# Fitting a minibinder to ribosomal protein S6

A β-sheet surface that mixes oily side chains with charged ones poses a chemical problem. A binder must cover the hydrophobic parts while replacing the hydrogen bonds that nearby polar groups, including the backbone, would otherwise make with water. The target here, ribosomal protein S6 from the fern family Pteridaceae, presented such a surface to a helical minibinder of 83 residues.

Target sequence: MPLYDCVLLLKPRVDRKVAVNVMIKLGRLIYAHKGVVTDVKSFGHIHLAYTIKKLSERFNEGHMMQMTFMAPPNLHKDLQYLNTENTLLRWILVKNKGDNWLYEQDMGDESVNSDA

Starting binder: QDYFPEDKDDKEIEEAIDRILNSKYGYYFLLMFAQDAYMKYKDLDKKKLKKYIKLIEEKAEKKFNKKQMEDFKEKLKDVLEQF

Folding the sequences together gives this model.
Amino acid sequence: MPLYDCVLLLKPRVDRKVAVNVMIKLGRLIYAHKGVVTDVKSFGHIHLAYTIKKLSERFNEGHMMQMTFMAPPNLHKDLQYLNTENTLLRWILVKNKGDNWLYEQDMGDESVNSDA
Amino acid sequence: QDYFPEDKDDKEIEEAIDRILNSKYGYYFLLMFAQDAYMKYKDLDKKKLKKYIKLIEEKAEKKFNKKQMEDFKEKLKDVLEQF
Repeated sequence: MPLYDCVLLLKPRVDRKVAVNVMIKLGRLIYAHKGVVTDVKSFGHIHLAYTIKKLSERFNEGHMMQMTFMAPPNLHKDLQYLNTENTLLRWILVKNKGDNWLYEQDMGDESVNSDA
Repeated sequence: QDYFPEDKDDKEIEEAIDRILNSKYGYYFLLMFAQDAYMKYKDLDKKKLKKYIKLIEEKAEKKFNKKQMEDFKEKLKDVLEQF
């Protein structure tokens, strides 16, 4: 069963409860496909690398999170519901082959880097 | 939903790719940018889609080492094929 990373980018002023519910709903869907969640992390509040537009609004900031999980390859079709989530700016699903260290991303210290 | 601004010309797209590559988490944002281009042009202009995906790959290749570029190409394929 392949390992995936799902990266989620939420609107910057989403309540913590709403953000948690987004992750819970994703986790329940993975469970329904007999998958296993192996990690959840938050990149915190970040400045976006490009202006993202959703409906009538432009965003230069967001809250970025990642869920790592094992699931069947067909899960992606059922993730399309994420496109209807108003609080979610973008999402991607990629296979994790253990090579994420190649990009040397600091996942744990957003308070020091928020001004960069 | 607007996936990719229609008012950007090729030079503006190229500049955006360069800015993304130099940004924190640029690897993830470049994948998101490629997804935006796919969602906008897959049914409108496949030739333009191919041009922008090629440009993304060319710019990434100049910044990423060989292992990073191989991984990026695989993940880019994942993003574009799993609709």

The structures and binding effects all came from a prediction model, so they are plausible estimates rather than measurements.

In the starting model, the binder's helix 2 lay across the target's sheet and the loop at target L48, A49 and Y50. The end of helix 1 met the same loop, and helix 4 ran alongside target V94 and K95. Each trial was made from the best design so far and compared with it. Residues belong to the binder unless marked as the target's.

## Trial 1: Y25→N, D71→N, V79→I

Y25, in the loop before helix 2, covered target F43, I46 and M64. In helix 4, D71 sat near the like charge of target D99, and V79 grazed target I92, L93 and V94. Predicted affinity was lower. N71 hydrogen-bonded to target D99 and Y103, and I79 reached target I92 and V94, but N25 kept only target M64. Lost hydrophobic cover may have outweighed the relief of repulsion.

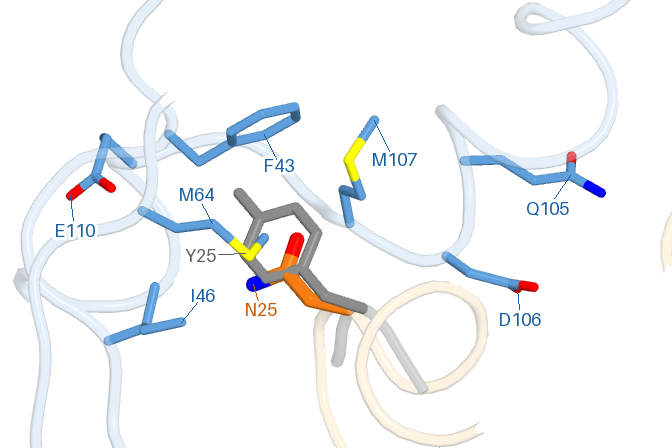
Y25→N near target F43, I46 and M64, with the old side chain gray, the new one orange and target residues blue. Each close-up shows one of several predicted models, with close polar atoms joined by dashes; the text counts only contacts that most of the models share.

## Trial 2: Y25→N, V79→L, Q82→N

The same Y25 mutation came with leucine at the lightly engaged V79 and a shortening of Q82, which met target H76. The combination was computed to be unfavorable. N82 kept that contact and L79 met target I92 and V94, while N25 again left target F43 and I46. The shared asparagine was a suspect, though it was never tested alone.

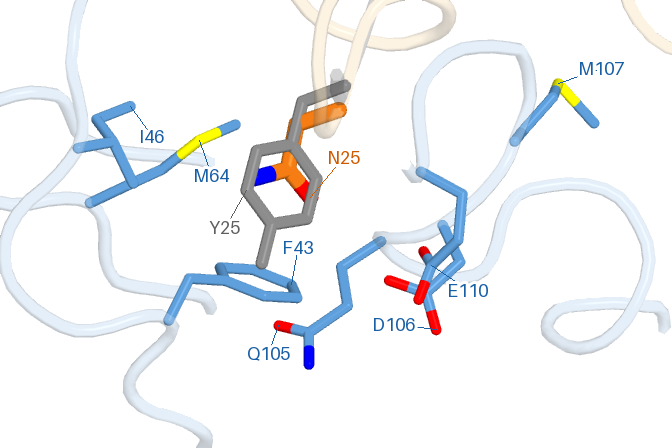
Y25→N beside target F43, I46 and M64.

## Trial 3: F29→W, Q68→Y

F29, in helix 2, nestled against target I46, L48, A49 and Y50, while Q68, in helix 4, brushed target L102. Predicted binding was far weaker. W29 extended to target L9, I52 and M64, and Y68 hydrogen-bonded to the backbone of target Y103. However, M32 left target L9 and F33 lost its backbone hydrogen bond to target Y50. The larger ring may have crowded its neighbors despite touching more of the target.

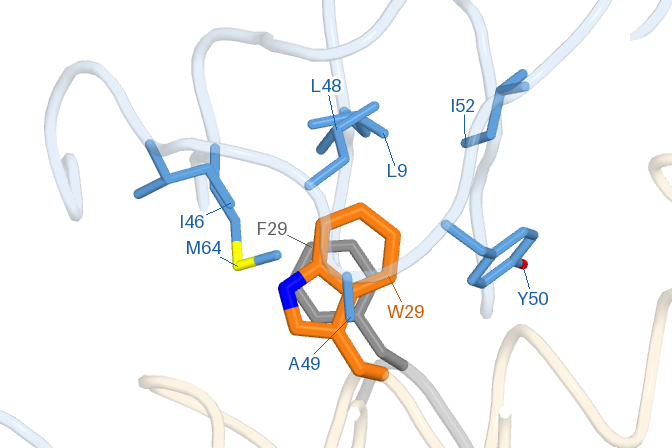
F29→W among target L9, I46, L48, Y50, I52 and M64.

## Trial 4: Y25→G, F29→E, D78→Q

Both aromatic rings beside target I46 were removed, and D78, which lay against target V94 and bonded to the backbone of target K95, lost its charge. The set was predicted to be neutral. G25 made almost no contact, Q78 kept the backbone bond, and E29 accepted hydrogen bonds from the backbone of target A49 and Y50. These bonds may have compensated for the missing rings. Y25 was evidently replaceable in this setting.

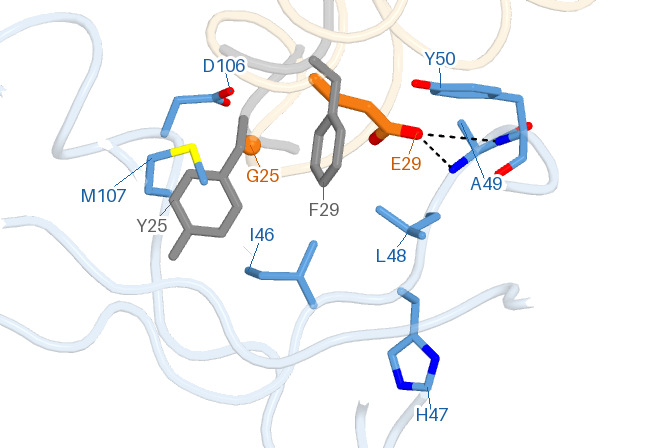
F29→E and Y25→G, with target I46 to Y50, D106 and M107.

## Trial 5: D36→Y, D71→E

D36, in helix 2, formed a salt bridge with target R90 and a hydrogen bond with target Y50. D71 faced target D99. These mutations were predicted to diminish binding. Y36 still leaned on target R90 but made neither polar interaction, and E71 only skimmed target N100. Losing the charge pair probably cost more than easing the repulsion gained.

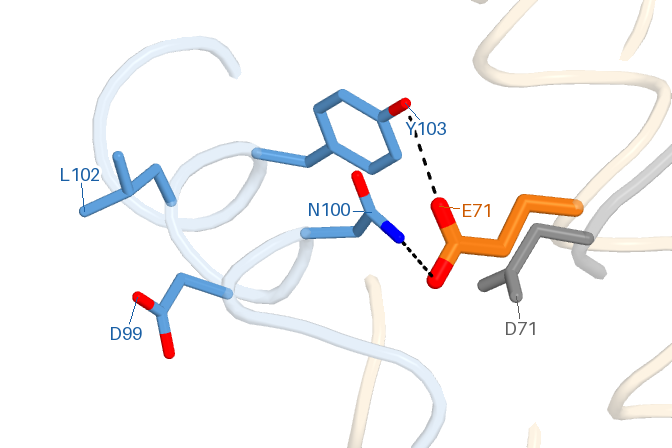
D71→E near target D99, N100, L102 and Y103.

## Trial 6: K24→H, D78→L

K24, in the loop before helix 2, hardly reached target E110 and N113, whereas D78 bonded to the backbone of target K95. Predicted affinity was essentially unchanged. The binder repositioned, with H24 free of lasting contacts and L78 resting against target Y4, V94 and K95. Nonpolar contact apparently stood in for the hydrogen bond.

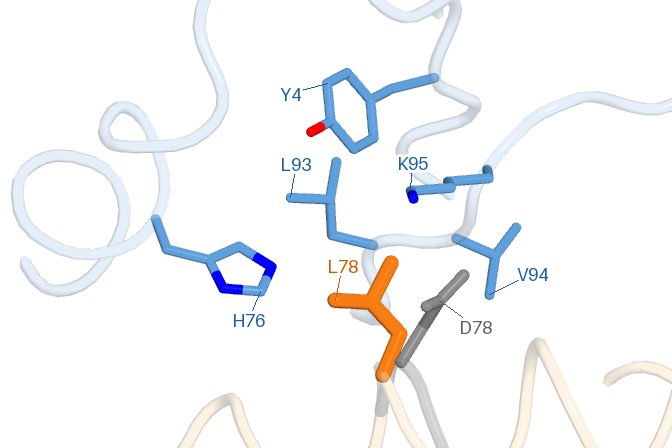
D78→L beside target Y4, V94 and K95.

## Trial 7: K75→P, V79→F

K75, in helix 4, lay along target V94 and bonded to the backbone of target K95, with V79 at the fringe of the same strand. The pair was computed to make little difference. P75 retained target V94, F79 found no steady partner, and both backbone bonds to target K95 disappeared. As the binder moved, Y28 gained target I92 and Y103, perhaps offsetting the loss.

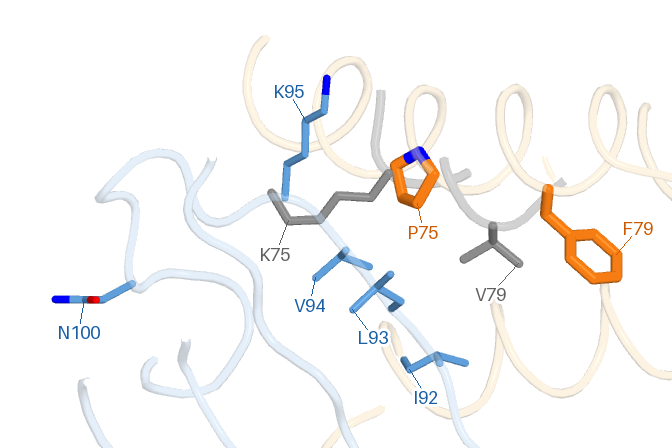
K75→P and V79→F along target I92 to K95.

## Trial 8: K24→I, F29→L, M32→P

K24 was peripheral, F29 lay against target I46 and the adjoining loop, and M32, in the middle of helix 2, touched target L9 and R90. The result was predicted to be strongly deleterious. No reliable binding arrangement emerged, so contacts could not be assigned. Proline lacks the amide hydrogen needed within a helix, which made distortion of helix 2 a plausible cause.

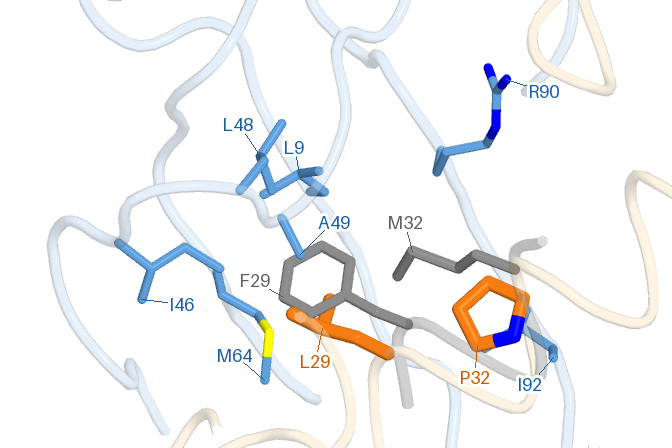
F29→L and M32→P, with target L9, I46, L48, R90 and I92.

## Trial 9: D2→E, D36→N

D2, in the N-terminal loop, touched target K53, and D36 engaged target R90 and Y50. Predicted binding was weaker. E2 was only loosely associated with the target. N36 stayed against target R90 but lost the salt bridge and the bond to target Y50. Because asparagine nearly matches aspartate in shape, this suggested that the charge mattered, although E2 may have contributed.

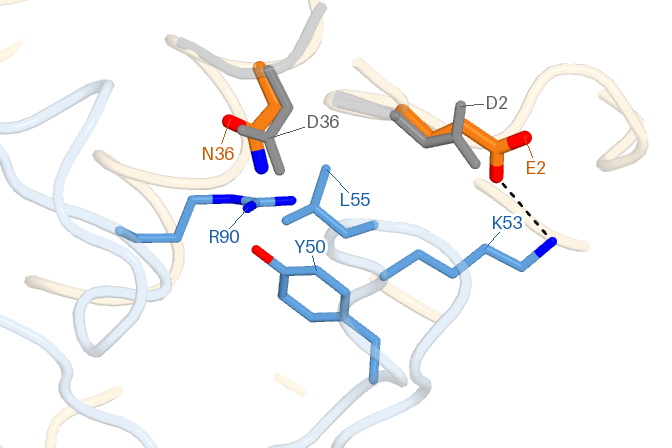
D2→E and D36→N near target Y50, K53 and R90.

## Trial 10: I20→N, Q68→L

I20, in helix 1, rested against target A49 and Y50, and Q68 made glancing contact with target L102. Predicted affinity was much lower. L68 met target Y103, but N20 scarcely reached the loop, and in the displaced binder F29 lost target I46 and L48. A polar residue at 20 probably supported this hydrophobic junction poorly. Both trials that changed Q68 fared badly, so that position could also have been involved.

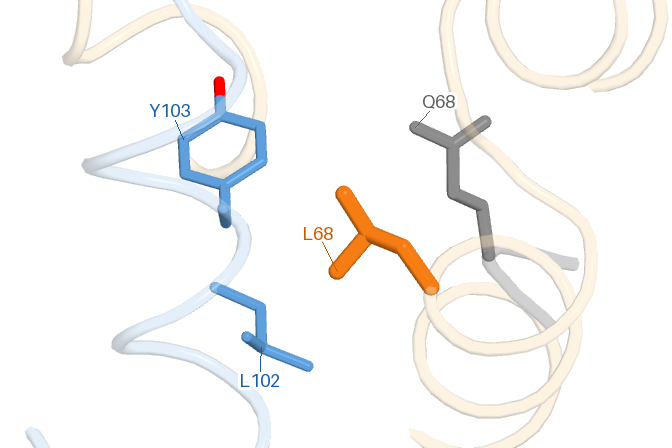
Q68→L beside target L102 and Y103.

## Trial 11: I20→F, F33→L

I20 and F33, from helices 1 and 2, both touched target Y50, and the backbone of F33 hydrogen-bonded to it. This exchange was computed to be highly unfavorable. F20 and L33 still contacted that tyrosine, but the binder shifted, the hydrogen bond vanished, and F29 lost target A49 and Y50. The loop seemed to require a particular shape as well as hydrophobicity.

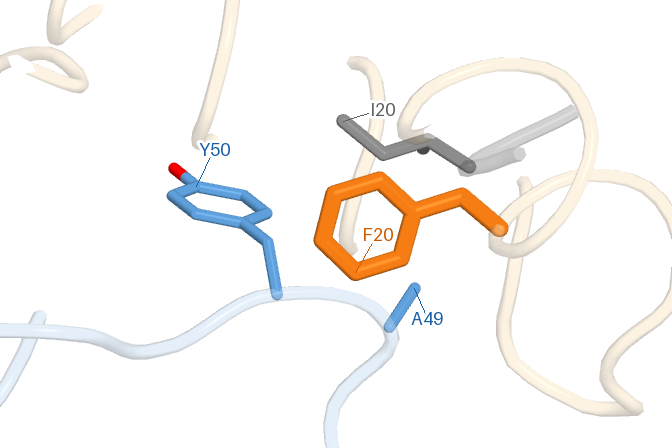
I20→F against target A49 and Y50.

## Trial 12: Y27→L, F29→R, K75→Q

Y27, in helix 2, grazed target Q105. F29 covered target I46 and the adjoining loop, and K75 lay by target V94 and K95. Predicted binding was about as strong as before. In an altered orientation, L27 brushed target W101 and Q75 kept the backbone bond to target K95. R29 lay along target I46 and bonded to the backbone of target H47. Like glutamate, arginine may have repaid lost cover by engaging the backbone.

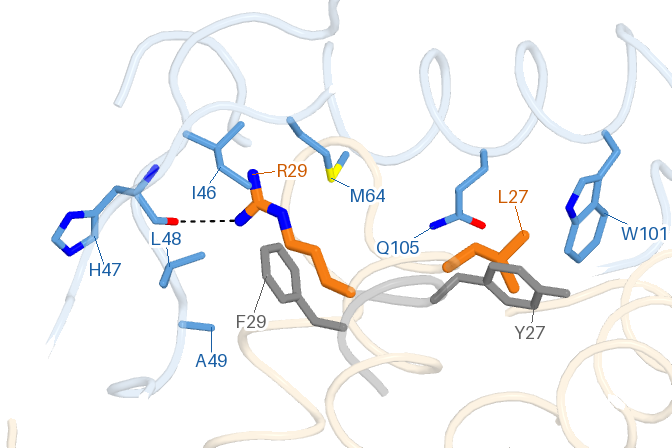
F29→R and Y27→L, with target I46, H47, W101 and Q105.

## Trial 13: L31→W, F33→L

In helix 2, L31 touched target I92 and F33 touched target Y50. The mutations were predicted to be deleterious. Both new residues kept those partners, and L33 retained its backbone hydrogen bond, but D78 and Q82 lost their bonds to target K95 and H76. The bulky tryptophan may have disturbed helix 4, or leucine may have covered the tyrosine less well.

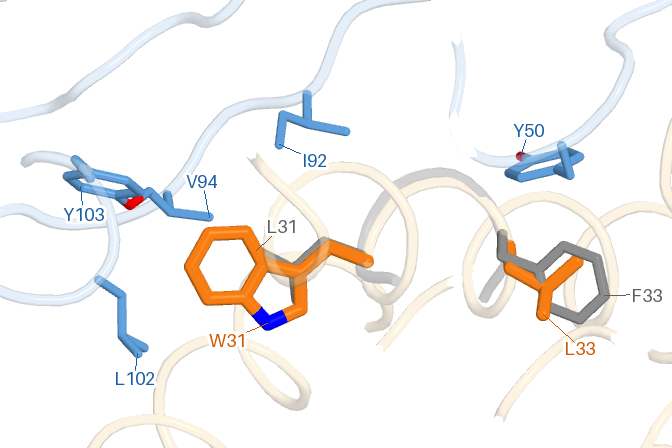
L31→W and F33→L near target I92 and Y50.

## Trial 14: F29→V, E74→W, D78→Y

F29, at target I46 and the adjoining loop, became smaller. Rings replaced E74, the salt-bridge partner of target K97, and D78, beside target V94 and K95. The net effect was predicted to be neutral. The binder settled differently, with V29 touching only target L48 and Y50. W74 lay against target K95 and K97, and Y78 against target L93 to K95. Covering the lysines' hydrocarbon stems may have balanced the losses.

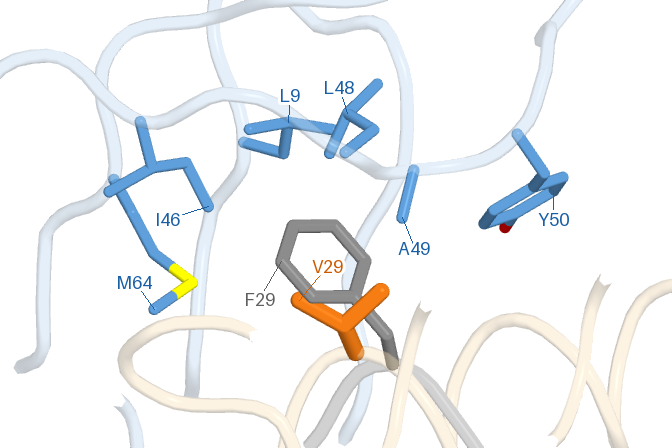
F29→V near target I46, L48, A49 and Y50.

## Trial 15: S23→E, F72→Y

S23, just after helix 1, touched target A49, while F72, in helix 4, had no persistent target contact. Predicted affinity fell. E23 still met the alanine and Y72 stayed off the interface, yet the binder moved and lost hydrogen bonds to target Y50, K95 and H76. The contacts did not reveal which mutation caused this.

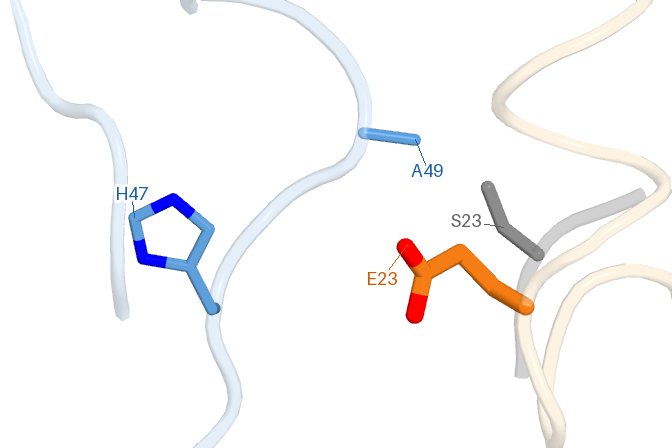
S23→E beside target H47 and A49.

## Trial 16: I20→K, L31→I

I20, against target A49 and Y50, became charged, and L31, against target I92, became β-branched. The pair was predicted to weaken binding. I31 kept its partner. K20 bonded to the backbone of target H47 and touched target L48 and A49, but left target Y50, to which F33 also lost its hydrogen bond. The new polar contact seemingly could not replace isoleucine's fit.

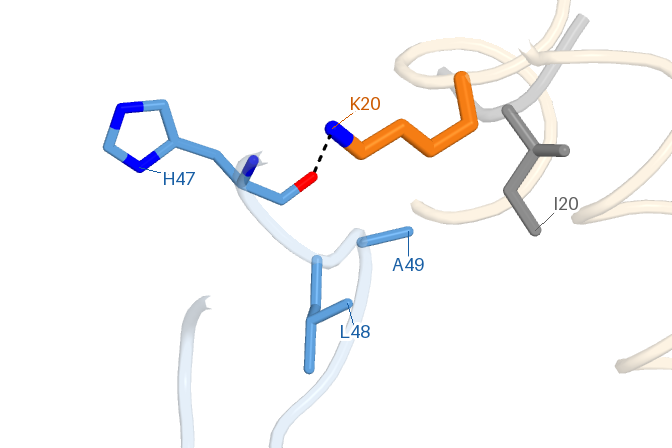
I20→K near target H47, L48 and A49, with the old binder laid onto the new pose.

## Trial 17: M32→L, N65→S

M32 touched target L9 and R90, and N65 lay in a loop without steady target contact. These mutations were predicted to boost binding, and the variant became the best design so far. The binder reseated, with L32 against target Y50, R90 and I92 and its backbone hydrogen-bonded to that tyrosine. Y28 gained target I92 and W101, and L31 moved from target I92 to W101. Branched, helix-compatible leucine probably fitted better, though an indirect effect of S65 remained possible.

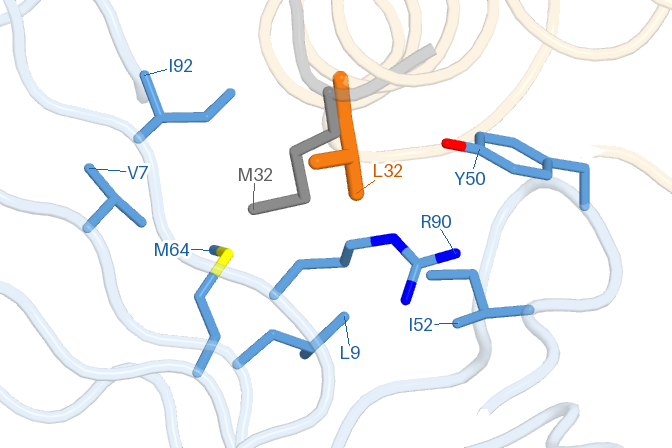
M32→L among target L9, Y50, R90 and I92.

## Trial 18: Q1→M, I20→T, Y27→L

In the updated design, Q1 bonded to the backbone of target N83, I20 touched target A49 and Y50, and Y27 touched target W101 and Q105. Predicted binding was weaker. M1 disengaged, L27 kept only target W101, and both T20 and L32 lacked contact with target Y50. Since Y27→L had appeared in a neutral trial, poorer cover of that tyrosine was a likely cause.

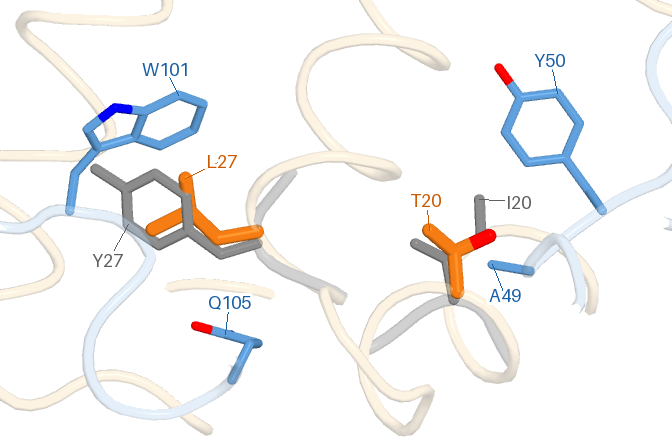
Y27→L and I20→T, with target W101, Q105, A49 and Y50.

## Trial 19: K24→Q, D78→E, F83→L

K24 now touched target D106, D78 bonded to the backbone of target K95, and the terminal F83 grazed target Q80. Predicted affinity was higher, and all three mutations were kept. E78 preserved the backbone bond, while Q24 and L83 had no lasting target contacts. Glutamate favors helices more than aspartate does and may have steadied helix 4, but the contacts alone did not explain the gain.

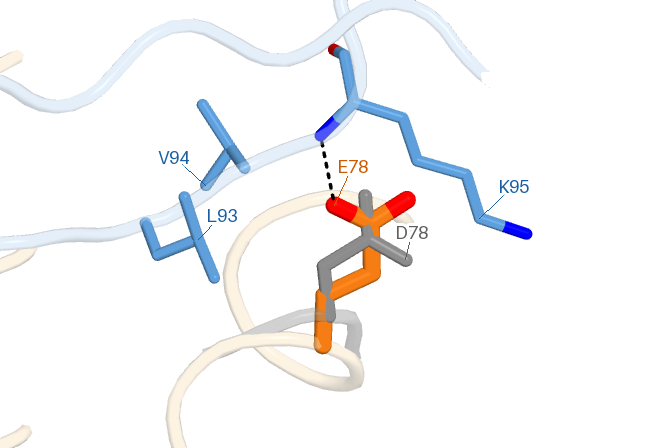
D78→E beside target L93, V94 and K95.

## The resulting design

The best design overall came from trial 19 and carried K24→Q, M32→L, N65→S, D78→E and F83→L. Its predicted binding was stronger than that of the starting design, and its interface was modelled with confidence.

Final binder: QDYFPEDKDDKEIEEAIDRILNSQYGYYFLLLFAQDAYMKYKDLDKKKLKKYIKLIEEKAEKKFSKKQMEDFKEKLKEVLEQL

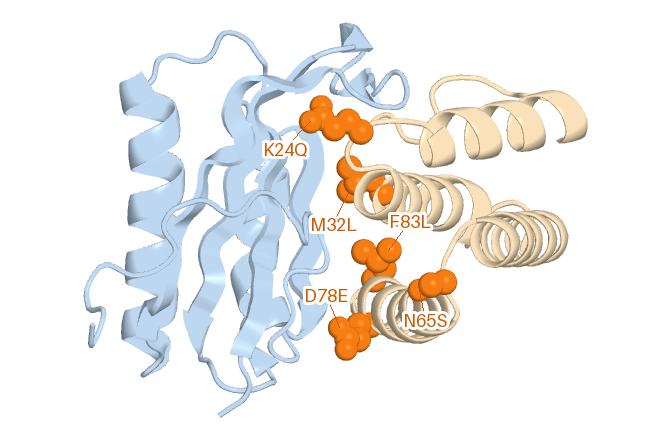
The final complex, with the target pale blue, the binder pale orange and the side chains that differ from the start as orange spheres.

## What this target wants from a binder

The predictions favored a close fit around target Y50, with isoleucine at 20, leucine at 32, phenylalanine at 33 and an aspartate at 36 that also paired with target R90. Every trial that replaced I20, F33 or D36 lowered predicted affinity, although each included other mutations.

Over the sheet, they favored hydrophobic cover from Y28 and L31 around target I92 and W101. Y25 and F29 covered the patch at target I46 but were less strictly required: position 29 accepted valine, or polar residues that bonded to the target's backbone. Helix 4 was more permissive along target V94 and K95, and the best design placed glutamate at 78 to bond with the strand's backbone.

The predictions argued against combinations containing proline within helix 2, tryptophan at 29 or 31, asparagine at 25 or replacements for Q68. Extra contacts were generally of little predicted value when they came at the expense of the fit around target Y50.